# Mutating a minibinder against a DUF1569 domain-containing protein

The target is a DUF1569 domain-containing protein from Chitinophagaceae.

Target sequence: MQSLFNSDTYFDTIHRLNKLTPESKPLWGKMNAAQMFAHCKEVFKIPLSDVQQPRVFIGVLLGWMVKSKLYNDSPWRKNLPTSPYFKIIDERDFYIEKLRLTELIAKFYSSGPGWIGKYPHPFFGKFTPEQWGKSMFKHLDHHLKQFGV

Starting binder sequence: GDYLFYLFFTPEGMKELIEIVKKHPEFLKEVIRRILKRSKETGKSLDEAIKEVGKEPDAVKEFFDILEKEMKKLQ

Folding the sequences together gives this model.
Amino acid sequence: MQSLFNSDTYFDTIHRLNKLTPESKPLWGKMNAAQMFAHCKEVFKIPLSDVQQPRVFIGVLLGWMVKSKLYNDSPWRKNLPTSPYFKIIDERDFYIEKLRLTELIAKFYSSGPGWIGKYPHPFFGKFTPEQWGKSMFKHLDHHLKQFGV
Amino acid sequence: GDYLFYLFFTPEGMKELIEIVKKHPEFLKEVIRRILKRSKETGKSLDEAIKEVGKEPDAVKEFFDILEKEMKKLQ
């Protein structure tokens, strides 16, 4: 899995985003491109914030059960449904949402592996800069491929 | 895919994950039992036992089966 901290990967990701237009259609699923941008922003909330929660035993355990699946090359279980709480169903402005997503990707990249990796994940605990970079790219890459880019 | 990113990379998702697990107390009891047994039998710390039990294929499968069931209720 490529890492979003790699400059070639980062700039290629921005280039892929810039290929999309308001008229772009997904190859699968129901989101339009603006809704996909709004959806992708949500996963940047944890790595870009200073939110710390008390270590909950069950959270650490659950973290070990899934940790590698968020950044490895292995395909996801295809029978896991998409959460309705994660679906973007309202009308979204293409250019506003593209700008907002682009800003978060740039902030993640420019903050760098030292800053992003310094705080433990609330459930995973120690999540390496490589694991952060790979997991954020994996999600973006999935949805960019969803739109044929 | 996306559900795991929601559950683990958003504050809202992490809150939902805790509530899901609270609805499945027999799963929670079983994994706690395995952790305590592993730690007692091997002399390993609770942190090491948690890591090992979290990688057990049947425990992982049961957890993903729970996630699938809970997601279907929301459909």
């Amino acid at each position: 899995m490529q890492s979003l901290f790699n400059s070639d990967t980062y700039f290629d990701t921005i280039h892929r985003l810039n290929k999309l237009t308001p008229e772009s259609k997904p190859l699968w699923g129901k989101m339009n491109a603006a809704q996909m941008f709004a959806h992708c922003k949500e996963v940047f909330k944890i790595p870009l914030s200073d939110v710390q929660q008390p270590r909950v035993f069950i959270g650490v355990l659950l973290g070990w059960m899934v940790k590698s699946k968020l950044y490895n090359d292995s395909p996801w279980r295809k029978n896991l449904p998409t959460s309705p709480y994660f679906k973007i169903i309202d009308e979204r402005d293409f250019y506003i949402e593209k700008l907002r997503l682009t800003e978060l990707i740039a902030k993640f990249y420019s903050s760098g592996p030292g800053w992003i990796g310094k705080y433990p994940h609330p459930f995973f605990g120690k999540f390496t800069p490589e694991q952060w970079g790979k997991s954020m790219f994996k999600h973006l890459d999935h949805h960019l491929k969803q739109f044929g880019v | 895919g996306d559900y795991l990113f929601y559950l683990f990379f958003t504050p809202e998702g992490m809150k939902e994950l805790i509530e899901i697990v609270k609805k499945h107390p027999e799963f929670l009891k079983e994994v706690i039992r395995r952790i305590l047994k592993r730690s007692k039998e091997t002399g390993k710390s609770l942190d090491e036992a948690i890591k090992e039990v979290g990688k057990e294929p049947d425990a992982v499968k049961e957890f993903f089966d729970i996630l699938e069931k809970e997601m279907k209720k929301l459909q």

All structures and binding effects here are computed predictions, not experimental measurements.

1. The first candidate carries Met14→Val in binder helix 2 and Glu68→Thr in helix 5. It is predicted to bind more tightly than the starting design and becomes the incumbent, the design on which further mutations are made. Met14 rests against target Ile46, Pro122 and Phe123, whereas valine only grazes Ile46, Val56 and Pro122. Thr68 gives up a salt bridge to target Arg77. These thinner contacts do not explain the gain.

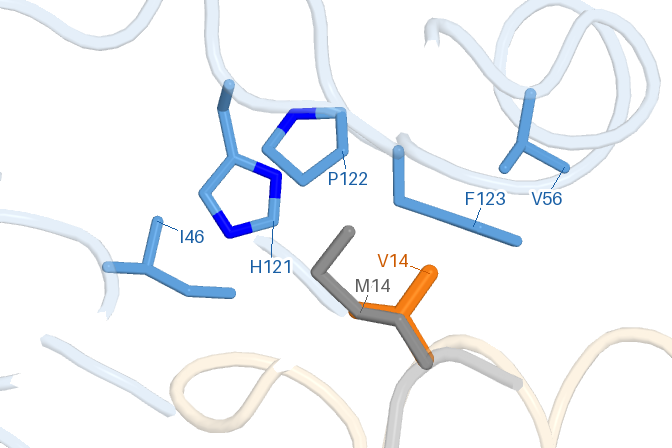
Met14→Val near target Ile46, Val56, Pro122 and Phe123, with the old side chain gray, the new one orange and target residues blue. Each close-up shows one of several predicted models, with close polar atoms joined by dashes; the text counts only contacts that most of the models share.

2. Val14→Tyr, together with Lys51→Leu in helix 4, sharply reduces predicted affinity, and the incumbent stays. Val14 lies near target Ile46, Val56 and Pro122, and Lys51 leans on target Trp64. The candidate cannot be placed reliably on the target, so its contacts are unknown. Tyrosine may be too bulky here, but either mutation could be responsible.

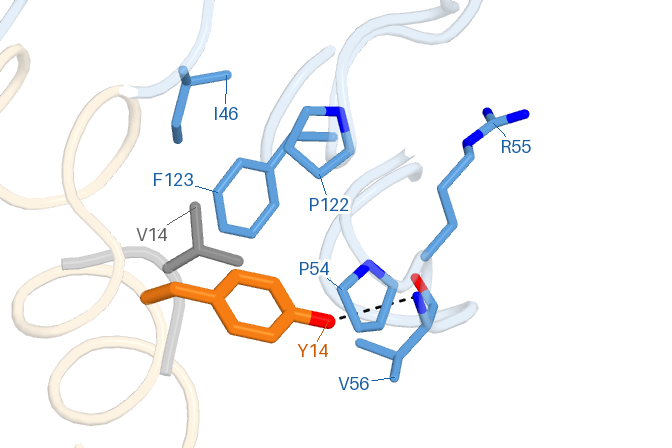
Val14→Tyr with target Ile46, Val56, Pro122 and Phe123.

3. With Lys29→Glu in helix 3 and Lys61→Glu in helix 5, computed affinity comes out ahead, and both mutations are kept. Neither position holds a lasting contact with the target before or after, although binder Tyr3 shifts from target Ser83 to Leu80. The charge reversals make the binder more negative, so longer-range electrostatics may contribute.

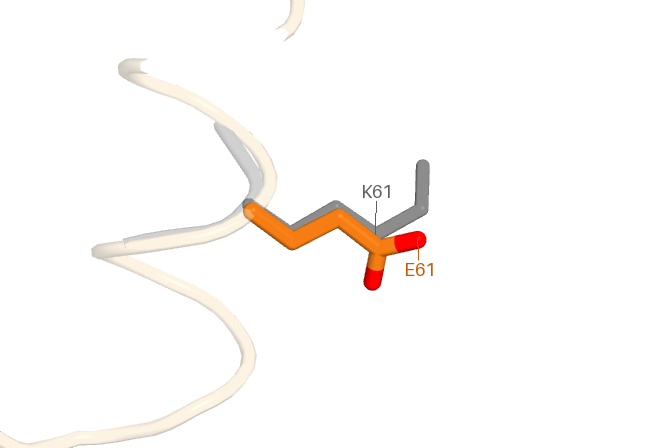
Lys61→Glu, with no target residue near enough to draw.

4. For predicted binding, Met71→Thr in helix 5 is detrimental, and it is dropped. Methionine brushes target Pro81 and Ser83, while threonine settles against Pro81. Binder Tyr3 and Leu4 even gain contacts, so the interface offers no clear explanation. One possibility is that threonine, which branches close to the backbone, supports the helix less well.

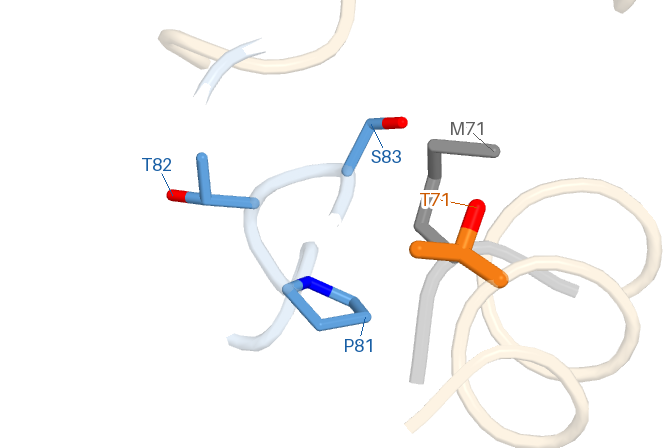
Met71→Thr beside target Pro81, Thr82 and Ser83.

5. The Val14→Met candidate is modelled to bind more tightly than the incumbent and replaces it. Valine contacts target Pro122, while the restored methionine also reaches Val56 and Phe123. A long, flexible side chain seems to fill this hydrophobic patch better. This hints that the first candidate's gain came from Glu68→Thr, though that mutation is not tested alone.

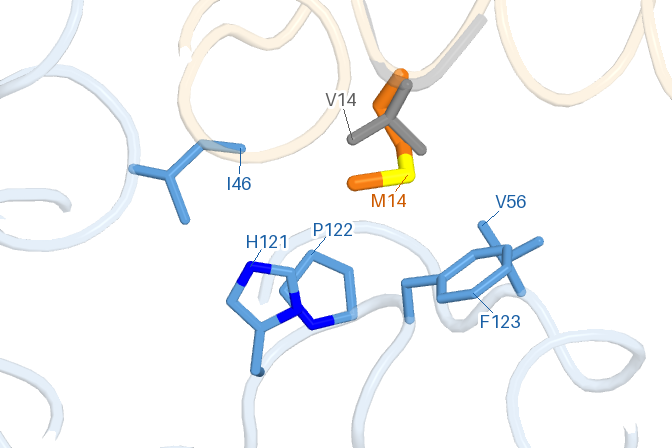
Val14→Met among target Ile46, Val56, Pro122 and Phe123.

6. Pairing Val31→Ser in helix 3 with Gly54→Asn in helix 4 greatly reduces expected affinity, and neither is kept. Val31 sits against target Leu62 and Met65. Serine instead hydrogen-bonds to target Trp64 and the Leu61 backbone, and Asn54 also meets Trp64. Binder Phe27, Ile50 and Phe63 lose nonpolar contacts nearby, suggesting that the new hydrogen bonds cannot repay the loss of hydrophobic packing.

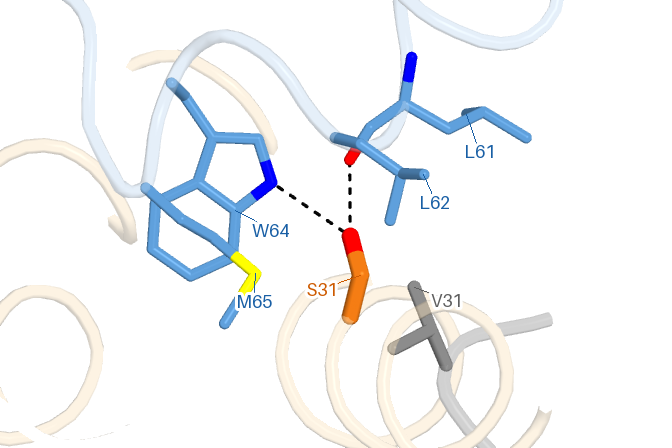
Val31→Ser with target Leu61, Leu62, Trp64 and Met65.

7. With Thr10→Trp in the loop after helix 1 and Ala59→Phe in helix 5, predicted affinity falls far behind, and the incumbent stands. Thr10 contacts target Glu42, and Ala59 lightly touches target Met65. No dependable bound structure emerges for the candidate. Crowding by either large ring is plausible, but there are no contacts to confirm it.

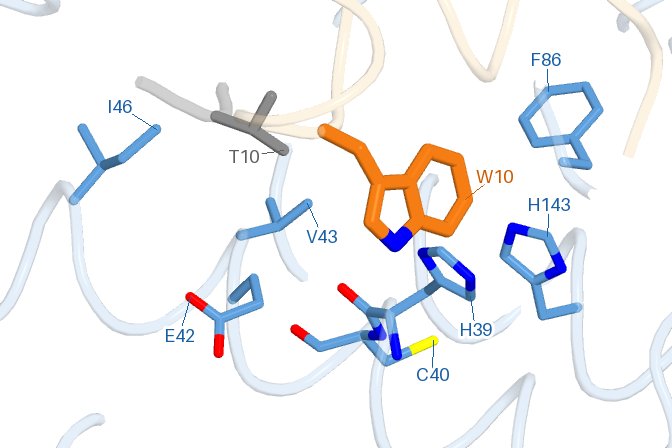
Thr10→Trp near target His39, Glu42, Val43 and Phe86.

8. Combining Asp2→Trp and Phe9→Ile, both in helix 1, is strongly detrimental to computed binding, and both are discarded. Tryptophan keeps contact with target Trp76 but loses aspartate's hydrogen bonds to His39, His139 and His143. Phe9 fills a target pocket lined by Val43, Leu70, His121, Phe127, Trp132, Ser135 and Met136, of which isoleucine reaches only Val43. Two likely anchors are disrupted together, so their costs cannot be separated.

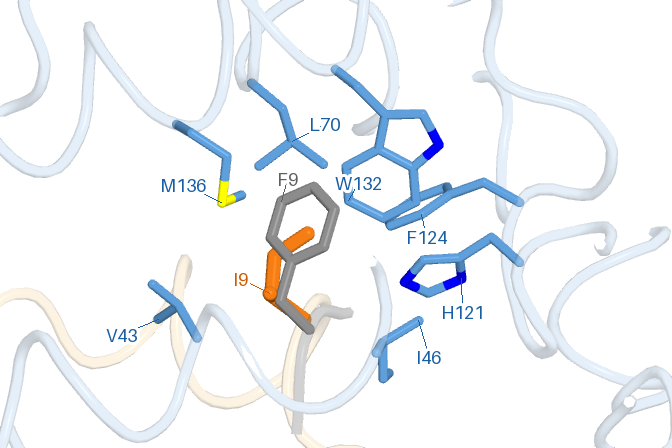
Phe9→Ile among target Val43, Leu70, His121, Trp132 and Met136.

9. The candidate with Ile32→Ala in helix 3 and Asp47→Glu in helix 4 is predicted to bind less tightly and is set aside. Alanine loses isoleucine's contact with target Leu61, and binder Tyr3 leaves target Leu80. Position 47 has no persistent target contact in either form, making the shortened hydrophobic side chain the likelier cause.

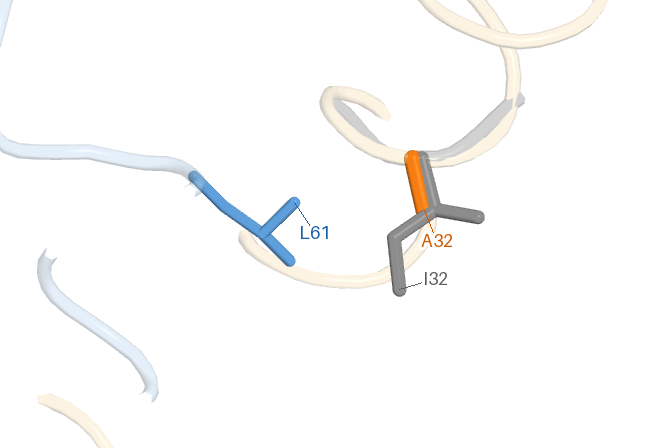
Ile32→Ala beside target Leu61.

10. Phe64→Ile in helix 5 is about neutral for modelled affinity, so the incumbent remains. Phenylalanine touches target Val66 and Lys69, while isoleucine keeps only Lys69, and binder Asp2 loses its packing against target Trp76. An aromatic ring appears dispensable at this position.

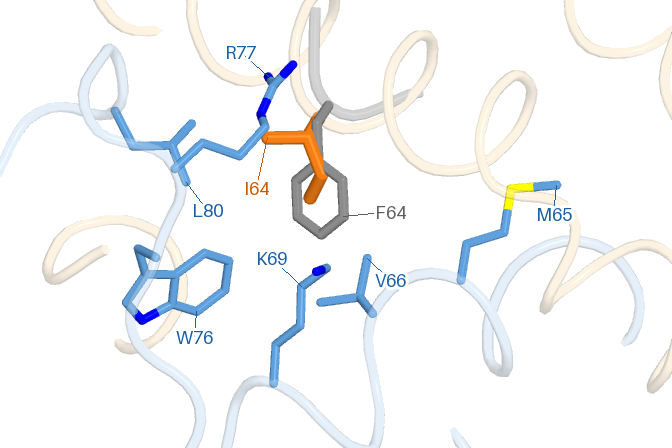
Phe64→Ile near target Met65, Val66 and Lys69.

11. With Leu4→Tyr in helix 1 and Glu12→Lys in helix 2, expected affinity comes out far behind, and neither is retained. Leu4 skims target Val66, Lys69 and Leu70, whereas tyrosine meets Leu80. Glu12 forms a salt bridge with target Lys45, despite the like charge of nearby Glu42. Lysine forfeits that bridge and lies against target Tyr85, while binder Pro11 loses target Lys45 and Ile46. Repulsion from Lys45 may unsettle this region, though Tyr4 could also contribute.

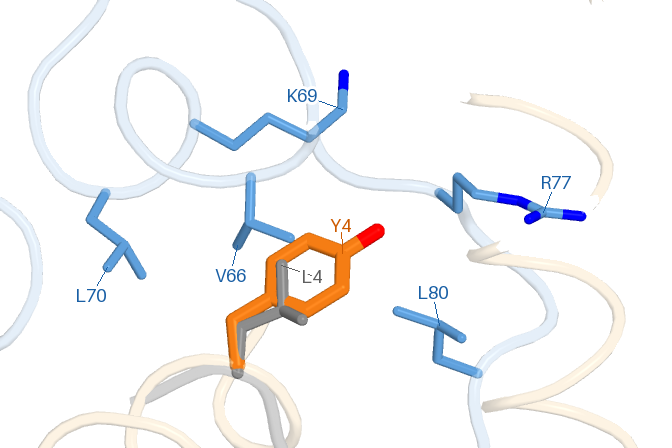
Leu4→Tyr with target Val66, Lys69, Leu70 and Leu80.

12. At the binder's C-terminus, Leu74→Phe with Gln75→Asp is detrimental to predicted binding, and the pair is dropped. Phenylalanine keeps leucine's contact with target Pro84 but loses Tyr85. Aspartate still touches target Pro81 but lacks glutamine's hydrogen bond to the Thr82 backbone, perhaps because its side chain is shorter and has no amide donor. Either loss could matter.

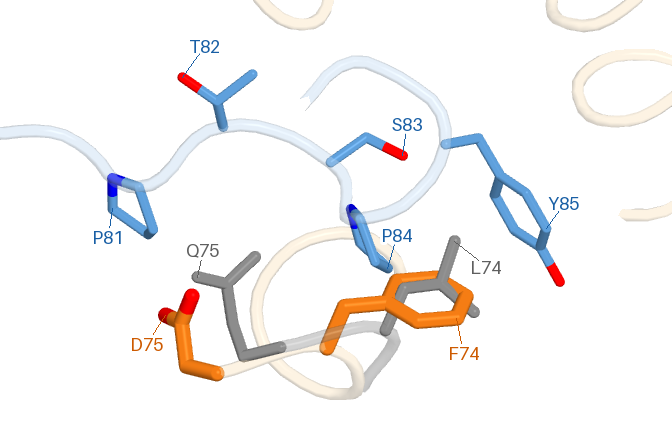
Leu74→Phe and Gln75→Asp along target Pro81 to Tyr85.

13. The candidate with Asp2→Met in helix 1 and Phe27→His in helix 3 is computed to bind far less tightly and is discarded. Methionine lies against target Trp76, His139 and His142, but the hydrogen bonds to His39, His139 and His143 vanish. His27, though more polar, preserves the contact with target Met65. As in candidate 8, losing the Asp2 network is a likely cause but not an isolated one.

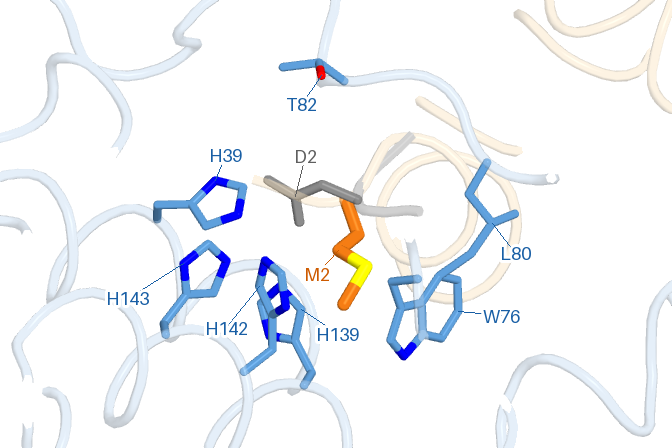
Asp2→Met among target His39, Trp76, His139, His142 and His143.

14. Leu28→His in helix 3 with Lys51→Gln in helix 4 reduces predicted affinity, leaving the incumbent in place. Position 28 trades target Leu62 for Ile58, and glutamine keeps lysine's contact with target Trp64. Binder Phe27 and Ile35 gain contacts, while Ile50 loses target Val60. The picture is mixed, but a polar histidine may suit this oily surface poorly.

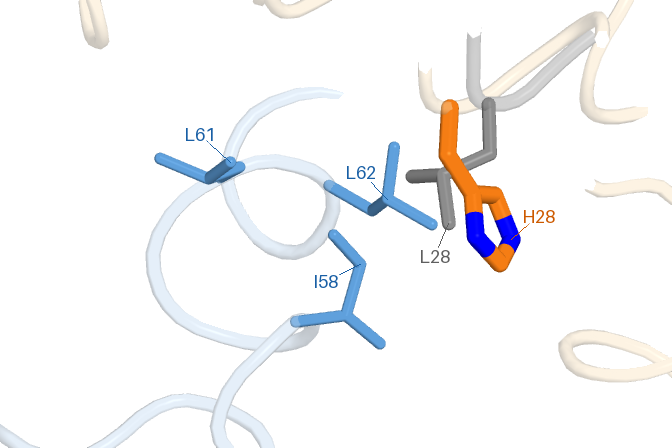
Leu28→His near target Ile58, Leu61 and Leu62.

15. With Gly1→Ala at the N-terminus and Phe8→Leu in helix 1, modelled affinity comes out behind, and neither is carried forward. Ala1 rests on target Trp76, which glycine only brushes, while binder Asp2 and Tyr3 lose packing. Leu8 retains target Leu70, Phe123 and Phe124 and its backbone hydrogen bond to His121, but no longer packs against Val66 or His121. Leucine probably fills this site less completely than phenylalanine.

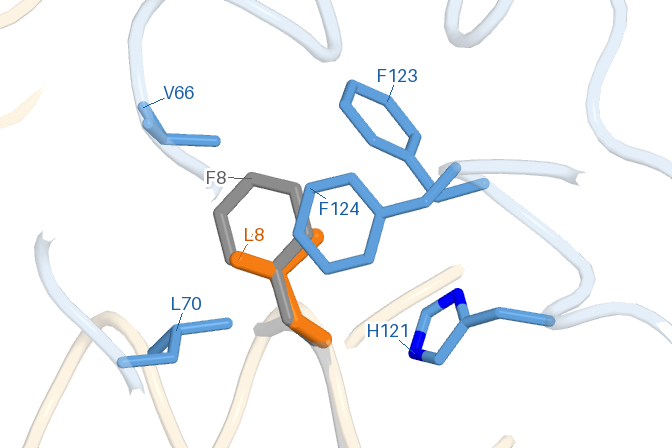
Phe8→Leu among target Val66, Leu70, His121, Phe123 and Phe124.

16. In helix 5, Val60→Trp with Lys72→Val is detrimental to expected binding, and the incumbent holds. Position 60 moves from target Met65 to Val66 and Lys69, while binder Phe64 loses Val66, as though displaced by the larger ring. Val72 only grazes target Pro81, on which lysine rests. New contacts from binder Lys55 and Ala59 apparently do not compensate.

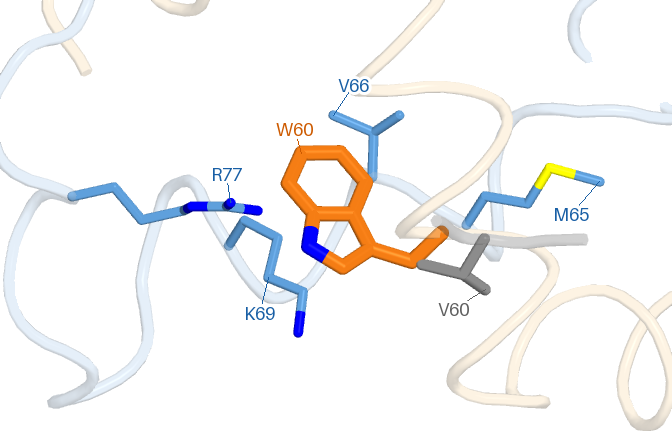
Val60→Trp with target Met65, Val66, Lys69 and Arg77.

17. The Phe8→His candidate is predicted to bind far less tightly and is not kept. Histidine retains target Val66, Leu70, Phe123 and Phe124 and the backbone hydrogen bond to His121, although packing against His121 is lost and some contacts shift elsewhere. With so much preserved, the likely cost is burying a polar ring among hydrophobic side chains. That fits the milder setback of the candidate carrying leucine here.

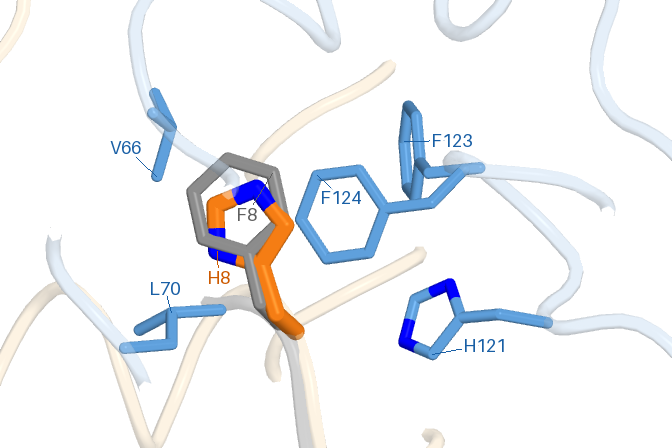
Phe8→His among target Val66, Leu70, His121, Phe123 and Phe124.

The best design overall is candidate 5, which carries Lys29→Glu, Lys61→Glu and Glu68→Thr, with Met14 restored. It is predicted to bind far better than the starting design, and its interface is modelled with confidence.

Final binder sequence: GDYLFYLFFTPEGMKELIEIVKKHPEFLEEVIRRILKRSKETGKSLDEAIKEVGKEPDAVEEFFDILTKEMKKLQ

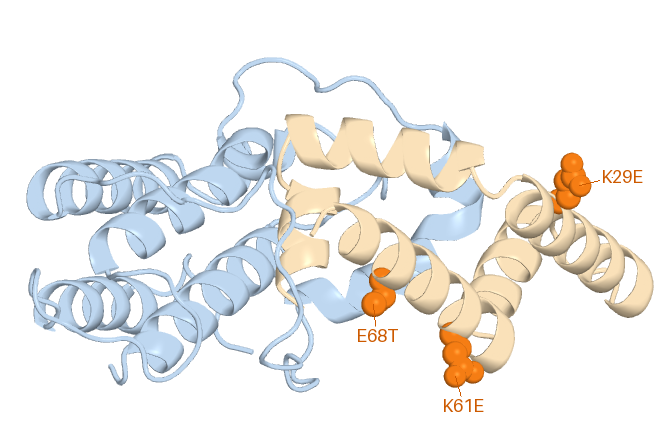
The whole final complex, with the target pale blue, the binder pale orange and side chains that differ from the start as orange spheres.

Against this target, the predictions favor a binder anchored by helix 1. Phe8 supplies a large nonpolar ring beside target Phe123 and Phe124, Phe9 fills the neighboring pocket, and Asp2 offers a carboxylate to the target's histidine cluster. In helix 2, flexible methionine is preferred over valine at position 14. Single mutations support the choices at positions 8 and 14, while those at 2 and 9 rest on paired mutations.

Paired mutations also suggest keeping binder Leu28, Val31 and Ile32 hydrophobic against target Leu61, Leu62 and Met65, an acidic residue at position 12 for target Lys45, and Leu74 and Gln75 along the target loop from Pro81 to Tyr85. Away from direct contact, glutamates at binder positions 29 and 61 are favored together, while at the interface position 64 tolerates isoleucine. The predictions argue against polar side chains on the hydrophobic patches, threonine at position 71 and, more tentatively, bulky aromatics at positions 10, 14, 59 and 60.